# Nanobody changes at the strand surface of a DUF6916 protein

The nanobody covered a patch of β-strands and adjoining loops on a DUF6916 domain-containing protein from the Rhizobium/Agrobacterium group, where hydrophobic side chains lie beside several acidic ones. All structures were computed, and every shift in binding described here reflects how a structure prediction model rated a mutant's interface, with nothing measured.

Target sequence: MSISILNAGHLRPFVGTSFNLINEGGTSRVLLDKVIEYPASTAPGSSRTAFSMFFSLQKSESAQIESGHFAIEHDDLETIALVYIERILGSRPDKIRLEAAFN

Starting nanobody: QVQLQESGGGLVQAGGSLRLSCAASGNTSGILIMGWYRQAPGKERELVASIIGDGYTKYADSVKGRFTISRDNAKNTVYLQMNSLKPEDTAVYYCAAATTKRPNVVFGPNSPGLYWGQGTQVTVSS

Folding the sequences together gives this model.
Amino acid sequence: MSISILNAGHLRPFVGTSFNLINEGGTSRVLLDKVIEYPASTAPGSSRTAFSMFFSLQKSESAQIESGHFAIEHDDLETIALVYIERILGSRPDKIRLEAAFN
Amino acid sequence: QVQLQESGGGLVQAGGSLRLSCAASGNTSGILIMGWYRQAPGKERELVASIIGDGYTKYADSVKGRFTISRDNAKNTVYLQMNSLKPEDTAVYYCAAATTKRPNVVFGPNSPGLYWGQGTQVTVSS
């Protein structure tokens, strides 16, 4: 069964697994740390609660990634095209943290 | 607007090969994903292969090792080389694309945000 509508429930089983973030410059392997819903940010009349995916990866010379637009790919999911992903501050100096928000 | 035009379909005997092409025209500068879906009579449209970003490829398990997707960025064209064809590969093959102008689009057969070609028939006789 293909998934044509994104929601947090479809993604939550994949927390703790690795994803590929892909743009024109290449592919970054990241870990999906959590999926968080924000009911108060949900658009009026929407059947989908707003949510975010949070990713992380280790800093290294080969693992450099900045905010931008990516495809989000996992072997067991349909690819999510052209998601703006923001590099965010984190408490771990050795990790890069990323957020993809879905309203 | 992006327009996609498939070519290269036809009738071929089992074990044979075909090469499909999909040329993109119009506002093509934001295409991140292109790919091929197929639909046999009475079945759902299914992903065959996609090429993402700088060349990351995905394949359906049923075609791995037999089909190869590739991209010619200079011509905004994606190809599907289909080898060792089987009767079960018989379907209409559709090109699909996702662009930066439609963010957060699932690259899937039921996604309303994708651009689609008209389809090209591939028929594999036994």
């Amino acid at each position: 069964m293909s998934i044509s509508i994104l929601n947090a429930g479809h993604l939550r089983p994949f927390v703790g697994t690795s994803f590929n973030l892909i743009n024109e410059g290449g592919t970054s392997r990241v870990l999906l740390d959590k999926v968080i819903e924000y009911p108060a940010s949900t658009a009026p009349g929407s059947s989908r609660t707003a949510f975010s995916m949070f990713f992380s990866l280790q800093k290294s010379e080969s693992a450099q990634i900045e905010s931008g637009h990516f495809a989000i790919e996992h072997d067991d999911l349909e690819t999510i095209a052209l998601v703006y992903i923001e590099r965010i501050l984190g408490s771990r100096p050795d990790k890069i943290r990323l957020e993809a928000a879905f309203n | 607007q992006v327009q996609l035009q498939e070519s290269g379909g036809g009738l071929v005997q089992a074990g044979g090969s075909l090469r499909l092409s999909c040329a993109a025209s119009g506002n093509t500068s934001g295409i991140l994903i292109m790919g091929w879906y197929r639909q046999a009579p009475g079945k759902e449209r299914e992903l065959v292969a996609s090429i993402i970003g700088d060349g990351y490829t995905k394949y359906a398990d049923s075609v791995k090792g037999r089909f190869t997707i590739s991209r010619d960025n200079a011509k905004n064209t994606v190809y599907l080389q289909m080898n060792s064809l089987k009767p079960e590969d018989t379907a209409v093959y559709y090109c699909a694309a996702a662009t930066t102008k439609r963010p957060n689009v699932v690259f899937g057969p039921n996604s309303p945000g994708l651009y689609w070609g008209q389809g090209t028939q591939v028929t594999v006789s036994s």

Numbering runs sequentially along each chain rather than by an antibody scheme, and residues belong to the nanobody unless assigned to the target. At the start, CDR1 lay against target Ala71, Thr79 and Ala81, CDR2 reached target Ile22 and Glu73, and CDR3 made backbone hydrogen bonds along the target stretch from Thr79 to Leu82. Each mutant was made from the baseline, the best design so far, and compared with it.

## Tyr56 to Leu

Changing Tyr56 to Leu decreased predicted affinity. This CDR2 tyrosine had hydrogen-bonded to target Asn20 and Glu73 while resting against target Ile22 and Thr27. The mutant could not be placed reliably, but leucine lacks both the ring and the hydroxyl, a plausible reason for the loss.

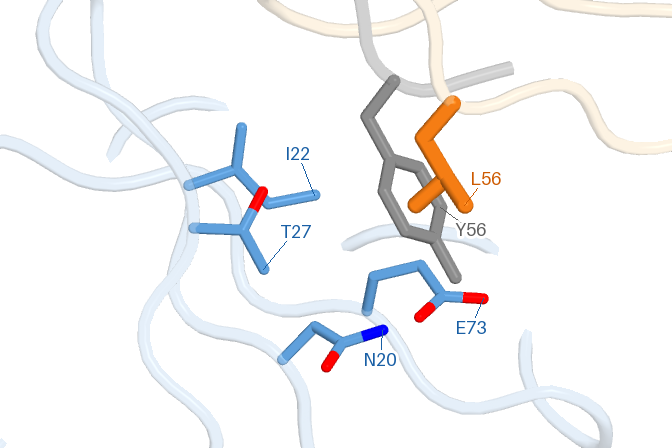
Tyr56 to Leu beside target Asn20, Ile22, Thr27 and Glu73, with the old side chain gray, the new one orange and target residues blue. Throughout, dashed lines are the polar contacts of just the one model drawn; the text counts only contacts that most of the models share.

## Leu32 to His, Lys58 to Tyr, Val105 to Ile

The mutant combining Leu32 to His, Lys58 to Tyr and Val105 to Ile ranked far worse. Leu32 had leaned on target Ala71, Lys58 had formed a salt bridge with target Glu73, and Val105 had paired its backbone with target Ala81. Losing the positive charge may have mattered, though the new arrangement was uncertain and the changes were not separated.

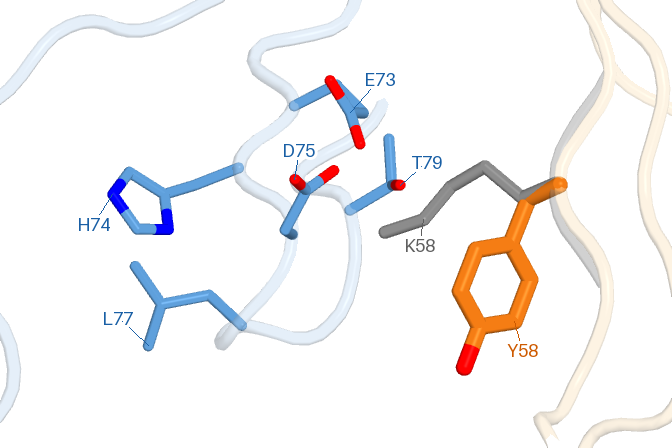
Lys58 to Tyr, overlaid on the earlier pose, near target Glu73, His74 and Leu77.

## Ile33 to Ala, Asp54 to Ser, Phe107 to Trp

Together, Ile33 to Ala, Asp54 to Ser and Phe107 to Trp were predicted to weaken binding greatly. Ile33 and Phe107 had both pressed against target Thr79, while Asp54 only grazed the target turn from Asn23 to Gly26. No dependable complex emerged. Alanine may have left a gap, or tryptophan may have crowded the CDR3 backbone pairing.

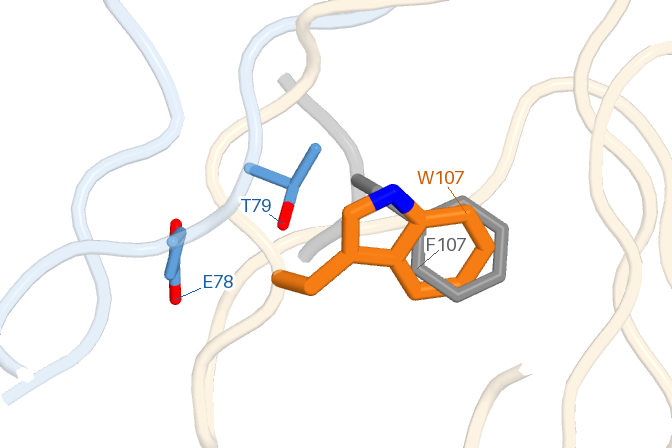
Phe107 to Trp, overlaid on the earlier pose, beside target Glu78 and Thr79.

## Ser29 to Asn, Lys58 to Tyr, Val106 to Leu

Predicted affinity decreased sharply with Ser29 to Asn, Lys58 to Tyr and Val106 to Leu. Ser29 had no consistent partner, whereas Val106 had sat against target Leu6 and Glu78. As with the earlier Tyr58 mutant, the placement was unreliable, casting suspicion on the missing salt bridge without proving its role.

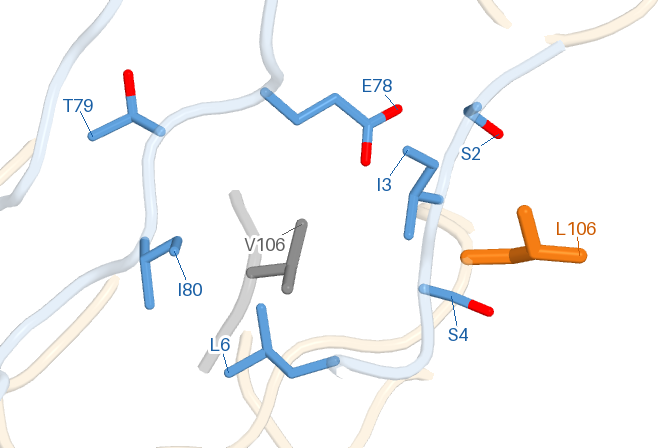
Val106 to Leu, overlaid on the earlier pose, near target Leu6, Glu78 and Thr79.

## Gly55 to Arg

Gly55 to Arg ranked worse. This CDR2 glycine had made no lasting contact and the mutant's position was unresolved, so contacts do not explain the result. The loop may need a backbone shape that glycine adopts more easily.

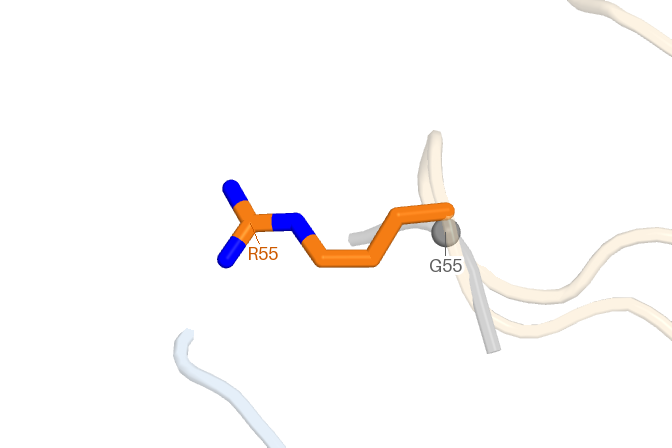
Gly55 to Arg, with no target residue near enough to draw.

## Leu32 to Met, Ile33 to Tyr, Asp54 to Leu

Combining Leu32 to Met, Ile33 to Tyr and Asp54 to Leu was predicted to weaken binding. The original CDR1 pair had fitted against small target residues, Ala71, Thr79 and Ala81. Longer or bulkier replacements may have suited them less well, but there was no trustworthy pose to check.

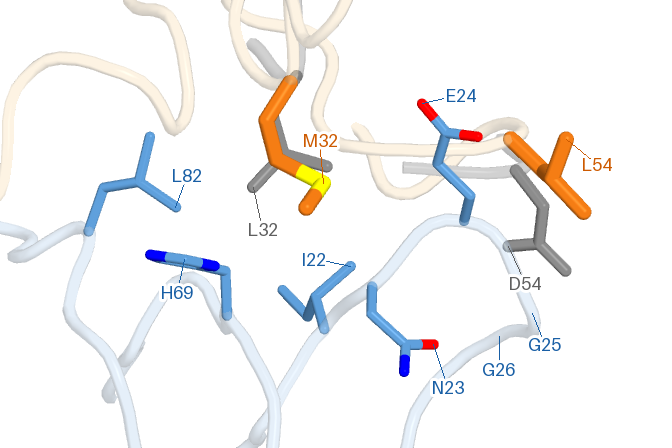
Leu32 to Met and Asp54 to Leu, with target Ile22 through Gly26, His69 and Leu82.

## Leu32 to Asn

On its own, Leu32 to Asn ranked far worse. Leucine had covered target Ala71, and the mutant found no convincing placement. Asparagine is similar in size but polar, which suggests that this spot depends on hydrophobic contact.

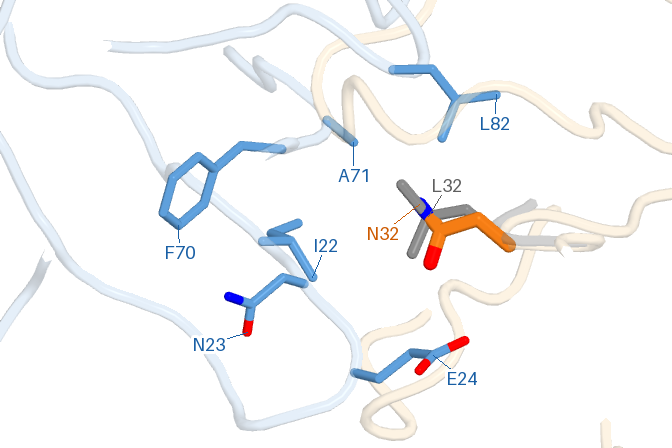
Leu32 to Asn, overlaid on the earlier pose, near target Phe70, Ala71 and Leu82.

## Asp54 to Ser, Asn110 to Ser, Ser111 to Leu

A large decrease in predicted affinity followed Asp54 to Ser, Asn110 to Ser and Ser111 to Leu. Asp54 had skimmed the turn around target Glu24, Asn110 had brushed target Ser2, and Ser111 had no regular contact. Such light contacts do not explain why the complex became uncertain.

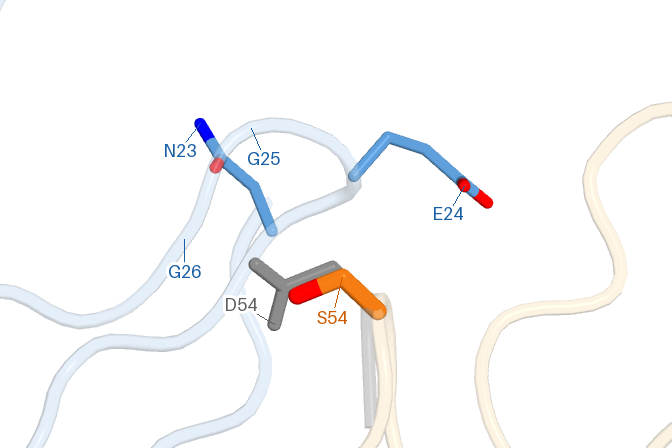
Asp54 to Ser beside target Asn23 through Gly26.

## Phe107 to Val

Phe107 to Val was predicted to weaken binding substantially. Phenylalanine had both lain against target Thr79 and shared a backbone hydrogen bond with it. The mutant's geometry was unclear, but with tryptophan also present in a losing combination, this position may prefer phenylalanine's particular size and shape.

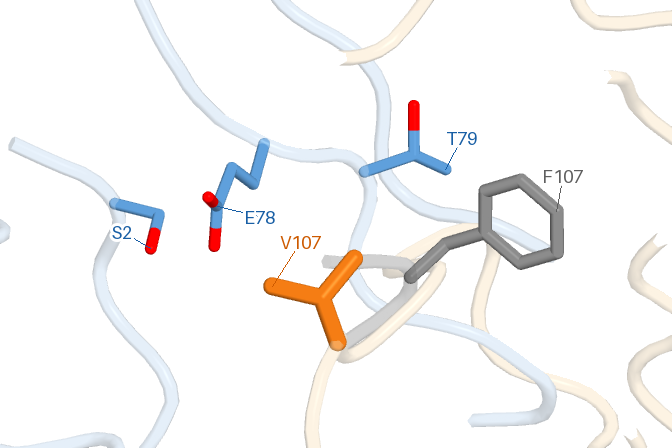
Phe107 to Val, overlaid on the earlier pose, near target Ser2, Glu78 and Thr79.

## Lys58 to Gln, Thr99 to Asn, Arg102 to Asn

With Lys58 to Gln, Thr99 to Asn and Arg102 to Asn, the mutant ranked far worse. Thr99 and Arg102 had only grazed target Leu82, while Lys58 had engaged target Glu73 and the backbone of target His74 and Leu77. Glutamine can donate hydrogen bonds but cannot form a salt bridge, a possible cause that the poorly defined complex could not confirm.

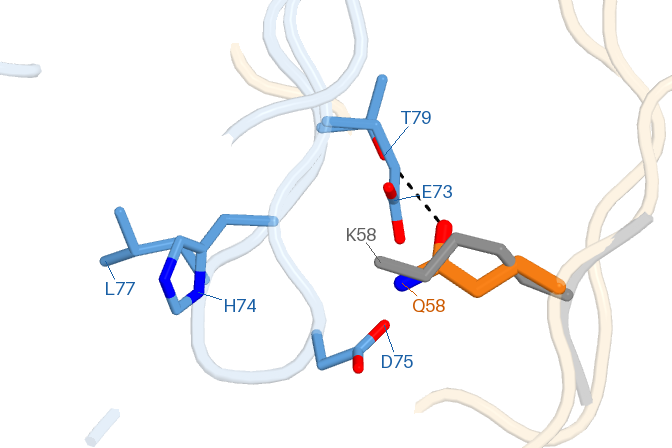
Lys58 to Gln near target Glu73, His74, Asp75 and Leu77.

## Ser29 to Gln

Ser29 to Gln left predicted affinity essentially unchanged. Neither side chain at this CDR1 position kept contact with the target, and the starting design remained the baseline.

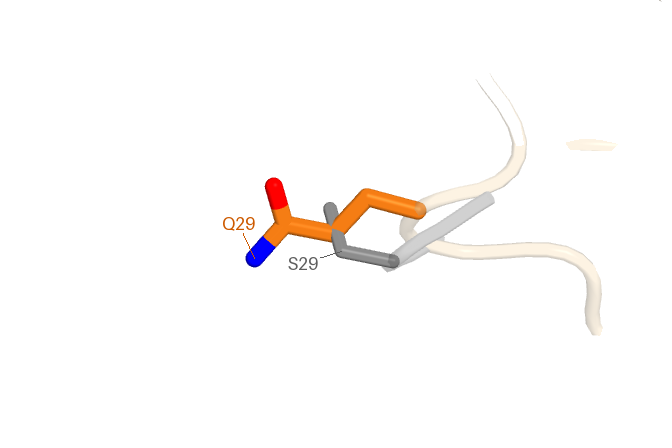
Ser29 to Gln, with no target residue close enough to show.

## Ser50 to Ala, Thr99 to Ser, Gly108 to Leu

Together, Ser50 to Ala, Thr99 to Ser and Gly108 to Leu ranked far better, and all three entered the baseline. Ala50 lightly met target Ile80, where serine had made no steady contact. Ser99 still grazed target Leu82, and position 108 traded a faint contact with target Glu78 for others with target Met1 and Thr79.

The nanobody also shifted. Leu32 gained target Glu24 and Phe70, Ile33 moved from target Thr79 and Ala81 onto target Ala71, and Asn104 left target Phe102. The gain may have come from this reseating, though no single change could be credited.

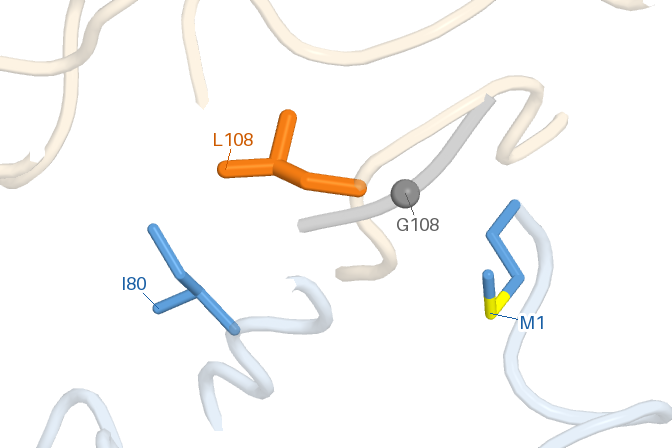
Gly108 to Leu near target Met1 and Ile80, with the old binder overlaid on the new pose.

## Pro109 to Ser

Against the new baseline, Pro109 to Ser decreased predicted affinity steeply. Proline had only brushed target Met1, yet the mutant could not be positioned with confidence. Its ring may have held CDR3 in shape, a role that contacts would not reveal.

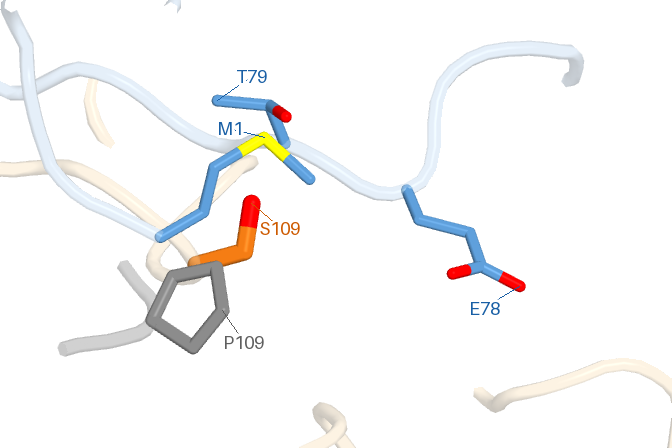
Pro109 to Ser, overlaid on the earlier pose, near target Met1, Glu78 and Thr79.

## Tyr56 to Leu, Thr100 to Phe, Asn110 to Lys

The mutant carrying Tyr56 to Leu, Thr100 to Phe and Asn110 to Lys ranked far worse. It gave up the tyrosine that bonded to target Asn20 and Glu73, a change already unfavorable alone. Thr100 had rested on target His69 and Leu82, and Asn110 had skimmed the target's N-terminus, but the unsettled pose left their share unknown.

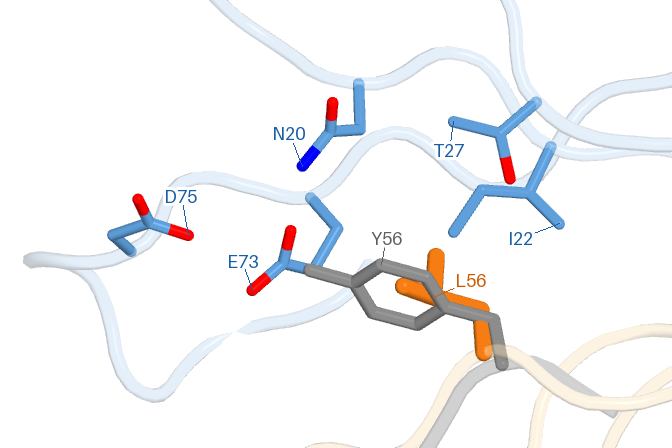
Tyr56 to Leu, overlaid on the earlier pose, near target Asn20, Ile22 and Glu73.

## Gly53 to Ala

Gly53 to Ala was predicted to weaken binding severely. This CDR2 glycine had just reached target Ile22, Asn23 and Glu24. Although the mutant gave no reliable structure of the complex, even a methyl group may have crowded that approach or strained the loop.

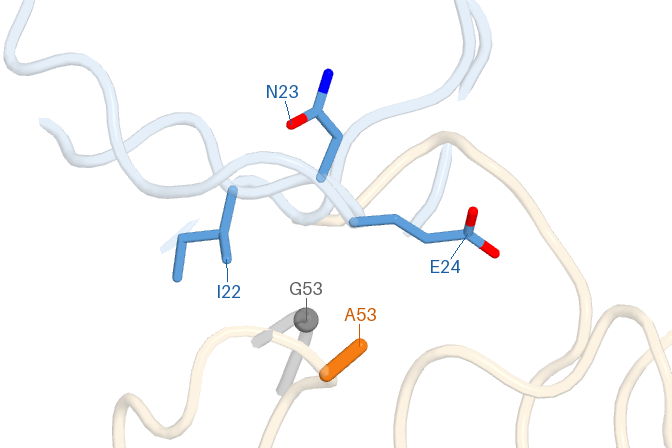
Gly53 to Ala, overlaid on the earlier pose, beside target Ile22, Asn23 and Glu24.

## Leu108 to Gly

Changing Leu108 to Gly increased predicted affinity, and this mutant became the baseline. The faint contacts with target Met1 and Thr79 vanished, while Ile33 gained target Ile80 and framework Leu47 met target Glu78, adding a backbone hydrogen bond. Removing the side chain may have allowed a closer fit. Since glycine was the original residue, the earlier gain traced to Ala50, Ser99 or both.

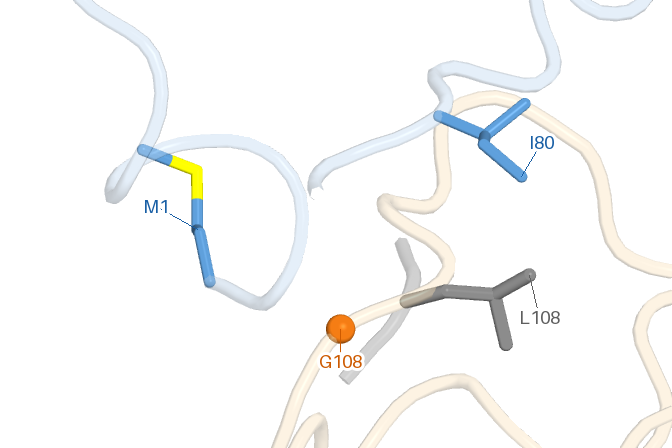
Leu108 to Gly near target Met1 and Ile80.

## Leu32 to Arg, Ala50 to Arg, Pro112 to Val

Predicted affinity decreased greatly with Leu32 to Arg, Ala50 to Arg and Pro112 to Val. Leu32 had nestled among target Asn23, Glu24, Phe70, Ala71 and Leu82, Ala50 had bordered target Ile80, and Pro112 had no stable partner. Long, charged side chains probably suited the first two sites poorly, though their placement was uncertain.

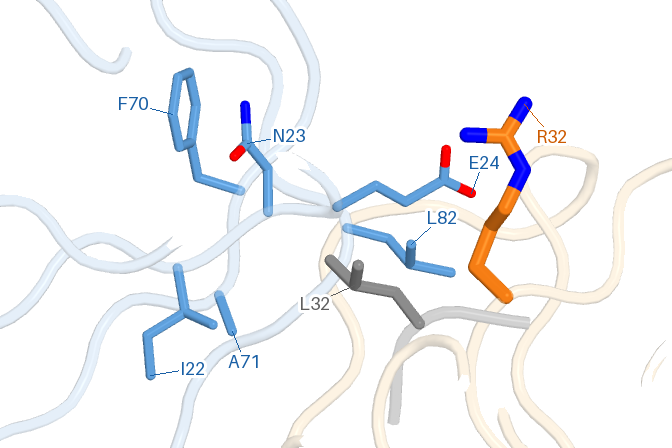
Leu32 to Arg near target Glu24, Phe70, Ala71 and Leu82.

## Ser99 to Met

Ser99 to Met ranked far worse. The light touch on target Leu82 disappeared, Leu32 lost target Glu24 and Phe70, and Leu47 lost its hydrogen bond to target Glu78. The longer side chain apparently disturbed the fit well beyond its own position.

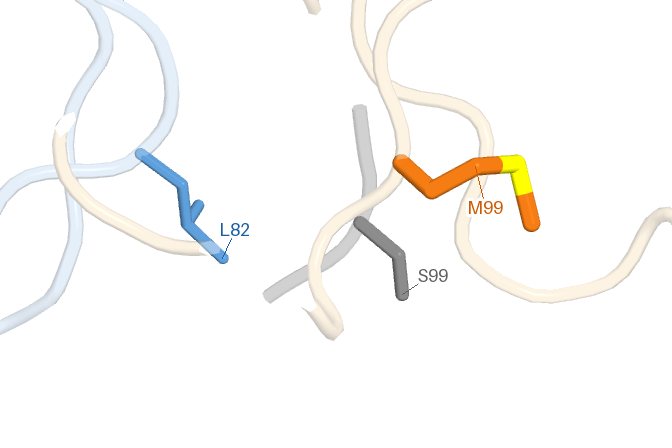
Ser99 to Met beside target Leu82.

## The design with Ser50 to Ala and Thr99 to Ser

The best design overall kept only Ser50 to Ala and Thr99 to Ser. It ranked far better than the start, with a confidently predicted interface.

Final nanobody: QVQLQESGGGLVQAGGSLRLSCAASGNTSGILIMGWYRQAPGKERELVAAIIGDGYTKYADSVKGRFTISRDNAKNTVYLQMNSLKPEDTAVYYCAAASTKRPNVVFGPNSPGLYWGQGTQVTVSS

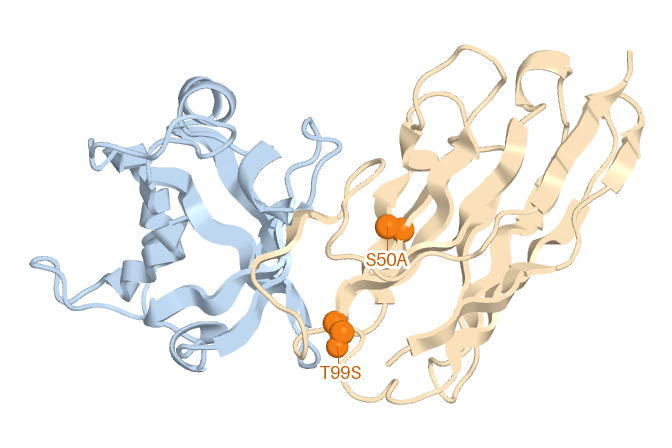
The whole final complex, with the target pale blue, the binder pale orange and the changed side chains, Ala50 and Ser99, as orange spheres.

On this target, the predictions favored a hydrophobic center, with Leu32 and Ile33 over target Ala71 and its neighbors and Ile52 on target Ile22. Beside it, they favored an aromatic hydrogen-bonding residue, Tyr56, and a positive one, Lys58, both engaging target Glu73. CDR3 supplied backbone pairing, from Asn104 and Val105 to target Leu82 and from Phe107 to target Ile80. Thr100 and Pro103 covered target His69, and Leu47 reached target Glu78.

The predictions also favored small residues at positions 50 and 99, glycine at 53, 55 and 108, and proline at 109, despite their scant contacts. They argued against a polar residue at 32, smaller aliphatic replacements for Tyr56 or Phe107, and added bulk at 99 or those glycines. Removing the charge at 58 also looked worth avoiding, although it was tested only alongside other changes.